# Changing an antibody against sea star D-dopachrome decarboxylase

A phenylalanine sits among the glutamates, lysines and serines of a helical surface on sea star D-dopachrome decarboxylase, the target of this antibody Fv. Every structure and binding outcome here comes from computation rather than experiment.

Target: MPFCELNTSVPKAKVDESFVKEFSQLVANIVDGPEKGVTIQVNPDQIIIRAGSMEPSAIAEIHGYNPDYFTDVMREKWVVSLTSFLSEKLGITDHGRIIVSFHHKAPTHVGIFGKLVSQMKPK

Starting design: VH: EVQLVQSGAEVKKPGSSVKVSCKASGGTFSNYGISWVRQAPGQGLEWMGVILPFTGLTDYAQKFQGRVTITADESTSTAYMELSSLRSEDTAVYYCARDDDEVPTFGLAYWGQGTLVTVSS VL: NFMLTQPHSVSESPGKTVTISCTRSSGSFISVFLQWYQQRPGSAPTTVIYRANERPSGVPDRFSGSIDSSSNSASLTISGLKTEDEADYYCQSVRLSHFNWVFGGGTKLTVL

Here is the predicted structure of the unmutated complex.
């Protein structure tokens, strides 16, 4: 169940409902999993300075508990796919202004359905 | 203008190997990878694999896993595809192709001229 | 693993409009990672549509592309059909989890 948070200085008009829906579909494609397990949160119009510049920037934080999504190979695939998608959709052509970070959590540290993931039986 | 120039046609016997080269001229190696695609006579396009030259990450189509090796030499801007244990069904034109670095789409914006590999007994 | 399915052939008269479909078997198309290629006999493929609906320089505006999310299908539409449009057409996307490029089976367009 990946949870992706996107913070960007790009205006809200560029992150409309169509963008958010396609971002959710992208994450499902990256992990080869069902979209119903994907959560996307987008925060436009943020104040971001990077390398002393206020030029448009984006920071994507990828959270989850499934270790298969956070292997060395998978992290590289996340970065390449997200950078390409965000660069095109947000108009951020300097890829150095798109930052992706990974926050792999233990199943004891994530809750959903009123339970810890560690308390749920795998199917 | 980016151009991909491939090595010349080859005739091979079953059971042997072939190594096709692809040199990028007029540009740099792609950060988004060099793919190899083949096309048997009268058939569609068949993707074989990709290498990301700067990291060395490779991915191969399952059909070719274990028989194909894709490598790259960044210093010469040349990629290589080696296919082993050749069979008559491997007779095809082999293309190298790459994405655009500035507008990456995981598409194949630039294609080599193709290399005919004929496998006959 | 998803597959991309295209009709084997389509035909239409000069001046008319033809639509070539590309149906994805599972998961959704991502517009930025969807391309269409034209291939004439004896030549390497060339891009006619990238990012689902954008045309490279030199491709006529009678070529257009779209995605229908409800049917999970992409379409290449060629209006004002000319005899020079007779070619094979391929859709392409990518399996991002494995970095596998996926081609449709190809569609032979005949202009009668």

Binder residues are marked VH or VL and numbered sequentially along each chain. Each variant is made from, and compared with, the best so far: the working design.

## VL F99→E

Problem: Would VL F99→E give a better binder?

Solution: No, it is predicted to be far worse. In CDR-L3, VL F99 rests against target K77 and V80, whereas glutamate yields no reliable bound structure. Any attraction to the lysine probably cannot repay the lost nonpolar packing.

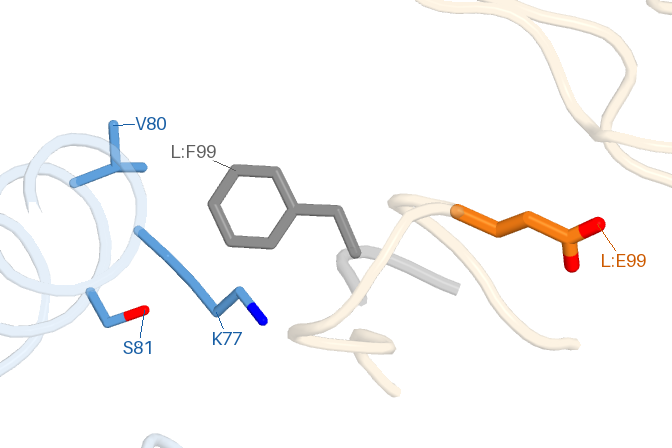
VL F99→E, with the old side chain gray, the new one orange, and target K77, V80 and S81 blue. These views use one predicted model apiece and draw its polar contacts as dashes; only those that persist from model to model count as bonds in the text.

## VL W101→L

Problem: What does VL W101→L do to the interaction?

Solution: It tightens the modelled interaction and joins the working design. Neither side chain at this CDR-L3 position consistently touches the target, but VH V103 gains packing on target V80 and T83, and VH P104 on target V80. The smaller leucine may give CDR-H3 room to settle.

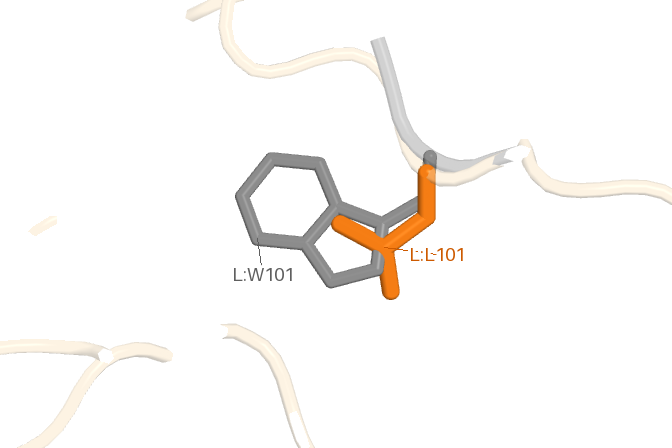
VL W101→L, with no target residue close enough to draw.

## VH P104→H

Problem: Does VH P104→H make a weaker binder?

Solution: Yes, predicted binding is weaker. Histidine keeps the backbone hydrogen bond to target S84, and also packs against and hydrogen-bonds to target H95. However, it gives up target V80, while neighbouring VH V103 loses target V80, T83 and H95. Proline's rigidity may hold CDR-H3 in shape for that packing.

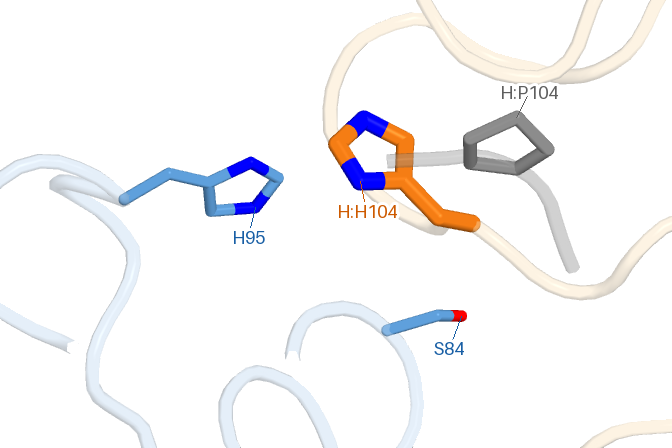
VH P104→H near target S84 and H95, with the old binder laid onto the new pose.

## VL F33→N

Problem: How would affinity compare with VL F33→N as the only change?

Solution: Computed affinity is much lower. This CDR-L1 phenylalanine lies over target S81 and S84, and with asparagine the binder cannot be placed with confidence. The small serines probably leave room for a broad ring that a short amide cannot replace.

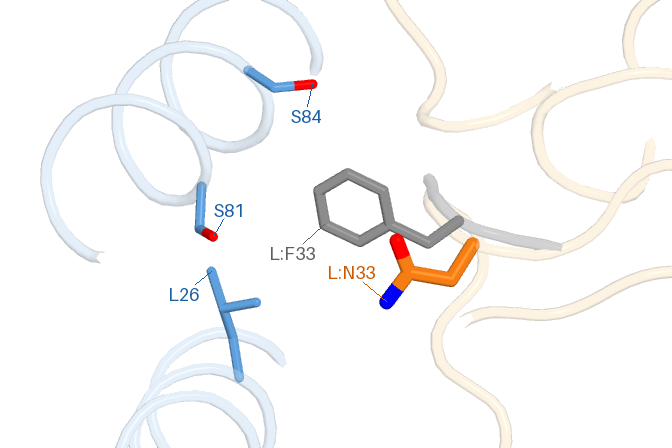
VL F33→N beside target L26, S81 and S84.

## VL S97→K

Problem: What should we expect from VL S97→K?

Solution: Expect stronger binding, so the change carries forward. Serine in CDR-L3 only grazes the target, while lysine packs on target D32 and M74. VL V32 also regains its starting contact with target K89. The added length probably helps, and the positive charge may suit the aspartate, although no salt bridge appears.

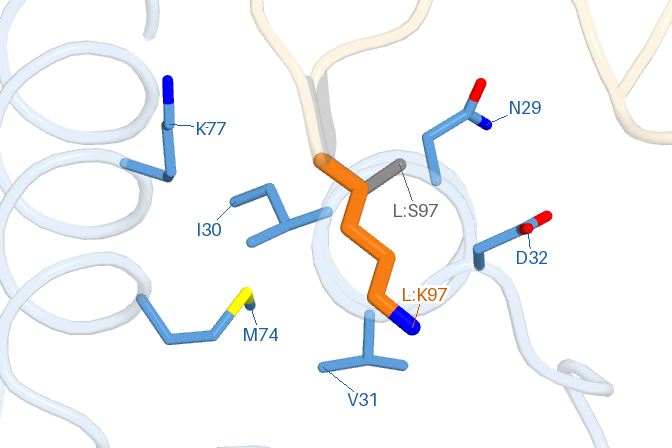
VL S97→K among target N29, I30, V31, D32, M74 and K77.

## VL I30→N

Problem: Would VL I30→N improve on the working design?

Solution: No, the prediction is a worse binder. In CDR-L1, isoleucine nestles against target E22, Q25, L26 and F85, and asparagine retains only E22 and F85. A polar amide seems a poor match for this partly hydrophobic patch between helices.

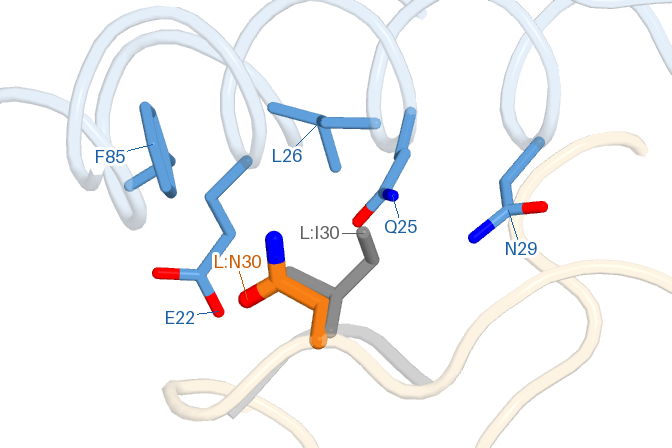
VL I30→N with target E22, Q25, L26, N29 and F85.

## VL S28→Y

Problem: How does VL S28→Y affect the interaction?

Solution: It loosens the predicted interaction sharply. Like serine, tyrosine at this CDR-L1 position packs on target Q25 and makes a backbone hydrogen bond to target N29. But VL R24 loses its own hydrogen bond to that asparagine, suggesting that the bulky ring disturbs its surroundings.

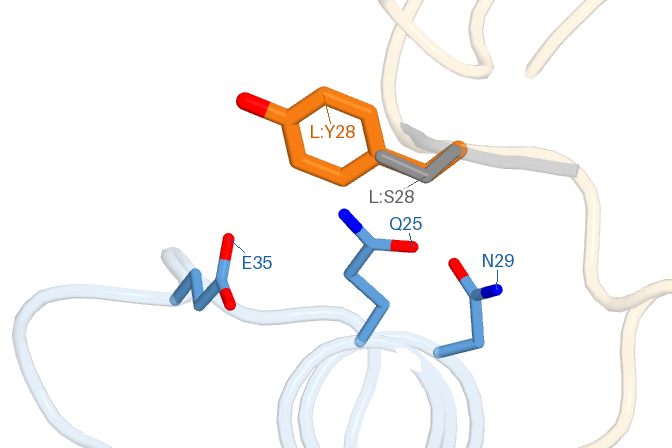
VL S28→Y near target Q25, N29 and E35.

## VL L96→Y

Problem: Is the binder weaker with VL L96→Y?

Solution: Yes, far weaker by prediction. This CDR-L3 leucine fits against target N29, I30 and S81, and tyrosine leaves the binding arrangement uncertain. The space where these helices meet may be too tight for a longer, rigid side chain.

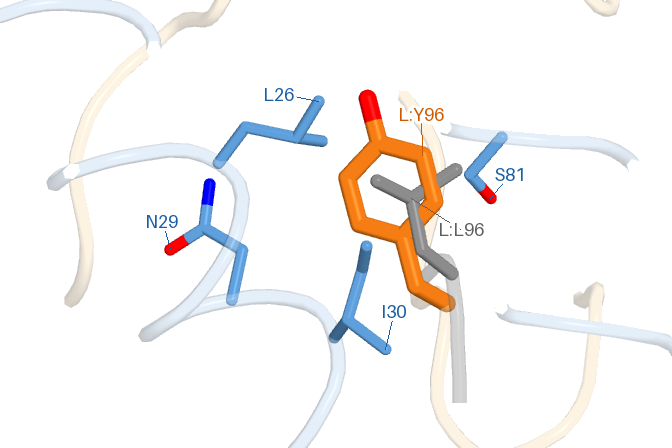
VL L96→Y beside target L26, N29, I30 and S81.

## VH D100→R

Problem: Where would affinity stand for a variant differing only by VH D100→R?

Solution: Predicted affinity is higher, and the working design takes the change. Neither residue at this CDR-H3 position keeps in touch with the target, so contacts do not explain the gain. Reversing a charge in this acidic stretch might alter the loop's preferred shape.

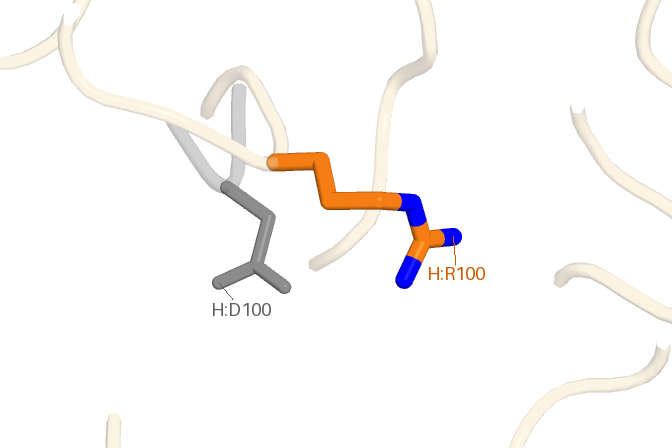
VH D100→R, with no target residue within drawing range.

## VH F106→I

Problem: What is the likely result of VH F106→I?

Solution: Expect much weaker binding. The CDR-H3 phenylalanine packs on target V80, while isoleucine touches target S84 instead. Both side chains are hydrophobic, so the ring's shape and reach probably matter.

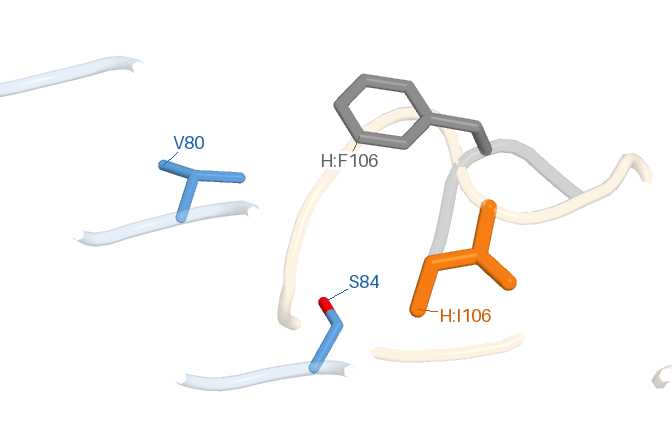
VH F106→I with target V80 and S84.

## VL S28→N

Problem: Would choosing VL S28→N yield a better binder?

Solution: No, it is predicted to be about equivalent, and serine stays. Asparagine preserves the packing on target Q25 and the backbone hydrogen bond to target N29. That bond needs no particular side chain, and the position seems to accept a compact polar residue more readily than tyrosine.

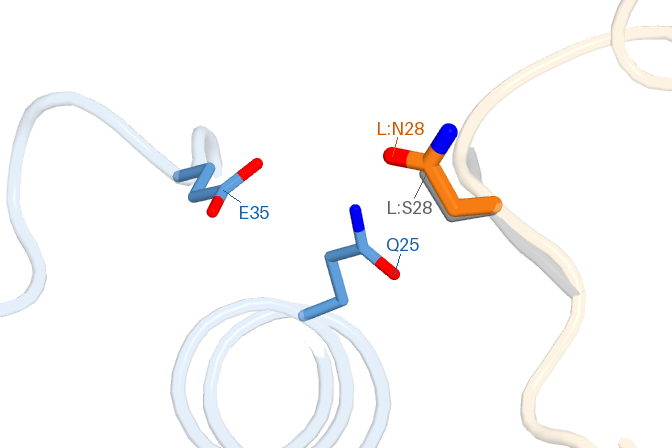
VL S28→N near target Q25 and E35.

## VL F99→V

Problem: What happens to the interaction with VL F99→V?

Solution: The modelled interaction loosens. Valine still packs on target K77 but loses target V80. Together with the glutamate variant, this suggests that the position needs both nonpolar character and enough size to span these residues.

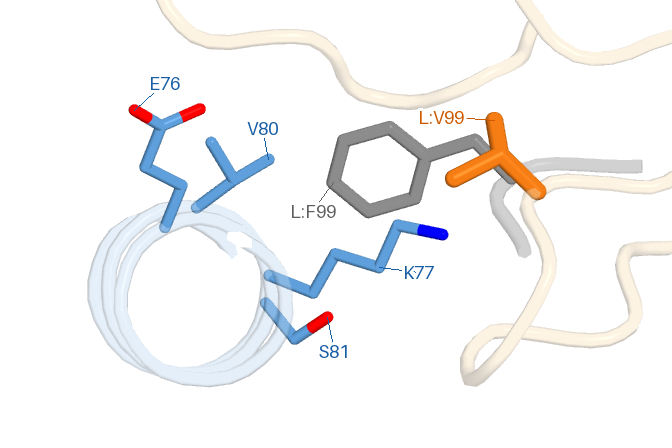
VL F99→V beside target E76, K77, V80 and S81.

## VL K97→F

Problem: Does VL K97→F weaken binding?

Solution: Yes, computed binding is weaker. Phenylalanine keeps target D32 and M74, adding packing on target V31 and a backbone hydrogen bond to target K77. These contacts do not explain the decline, though the aspartate may prefer a charged neighbour to an aromatic ring.

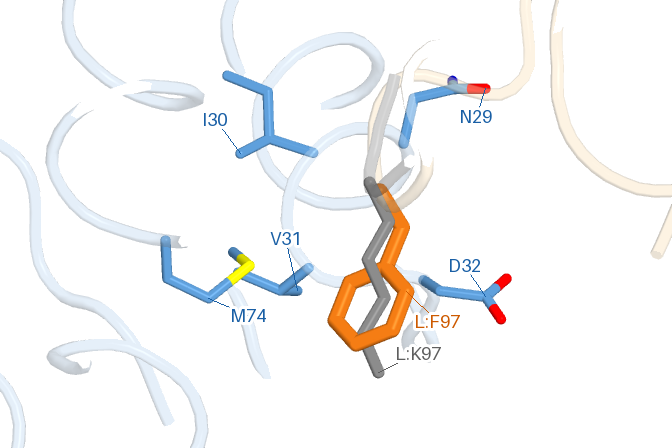
VL K97→F among target N29, I30, V31, D32 and M74.

## VL V32→F

Problem: How would affinity with VL V32→F compare with the working design's?

Solution: It is predicted to be far lower. This CDR-L1 valine sits against target F85, E88 and K89, whereas phenylalanine meets target S84 and E88. VL R24 and VL S28 lose their hydrogen bonds to target N29, and VL I30 loses target F85. The extra bulk probably pushes the loop out of place.

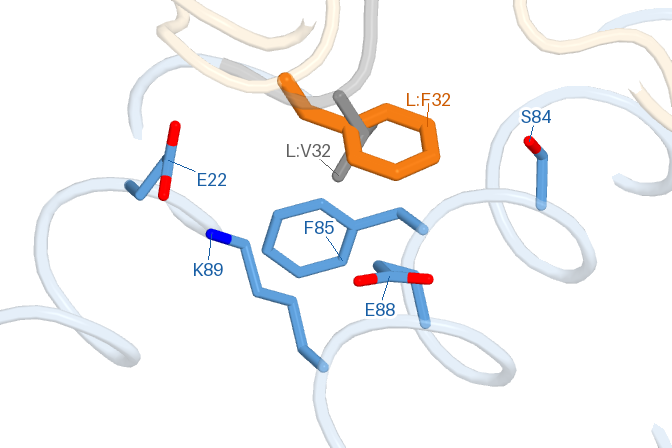
VL V32→F with target E22, S84, F85, E88 and K89.

## VH P53→V

Problem: What would you expect after applying VH P53→V?

Solution: Expect roughly unchanged binding, so proline stays. Neither residue at this CDR-H2 position makes a lasting target contact. VH D101 comes close to the like-charged target E88, with no evident net cost.

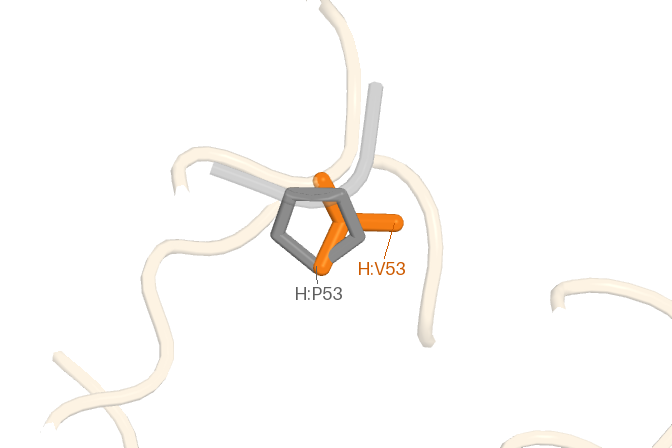
VH P53→V, with no target residue near enough to show.

## VL W101→L/VL S97→K/VH D100→R

The best design combines these changes and is predicted to bind far better than the start, with a confidently modelled interface.

Final design: VH: EVQLVQSGAEVKKPGSSVKVSCKASGGTFSNYGISWVRQAPGQGLEWMGVILPFTGLTDYAQKFQGRVTITADESTSTAYMELSSLRSEDTAVYYCARDRDEVPTFGLAYWGQGTLVTVSS VL: NFMLTQPHSVSESPGKTVTISCTRSSGSFISVFLQWYQQRPGSAPTTVIYRANERPSGVPDRFSGSIDSSSNSASLTISGLKTEDEADYYCQSVRLKHFNLVFGGGTKLTVL

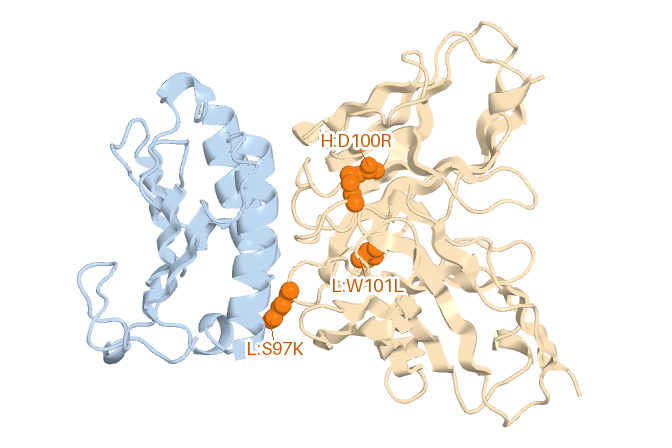
The final complex, with the target pale blue, the binder pale orange and side chains that differ from the start as orange spheres.

## What this target wants

The predictions favor closely fitted nonpolar side chains along the target's helices. Phenylalanines at VL 99 and VH 106 cover target V80, helped by VH P104, while VL F33 covers target S81 and S84. Branched aliphatic residues suit VL 30 and VL 32, around target F85, and VL 96, beside target I30.

Around that core, the predictions favor lysine at VL 97 near target D32 and a compact polar residue at VL 28. The best design also keeps hydrogen bonds to target N29, and salt bridges from VH D59 to target K77 and VL R51 to target E88, though no variant changes either bridging residue. Behind the interface, VL L101 and VH R100 are favored without steady target contact.

The changes to avoid, by prediction, are large rings at VL 28, VL 32 or VL 96, polar replacements in the nonpolar core, and smaller substitutes for the phenylalanines. New contacts alone, as with VL K97→F, do not ensure better predicted binding.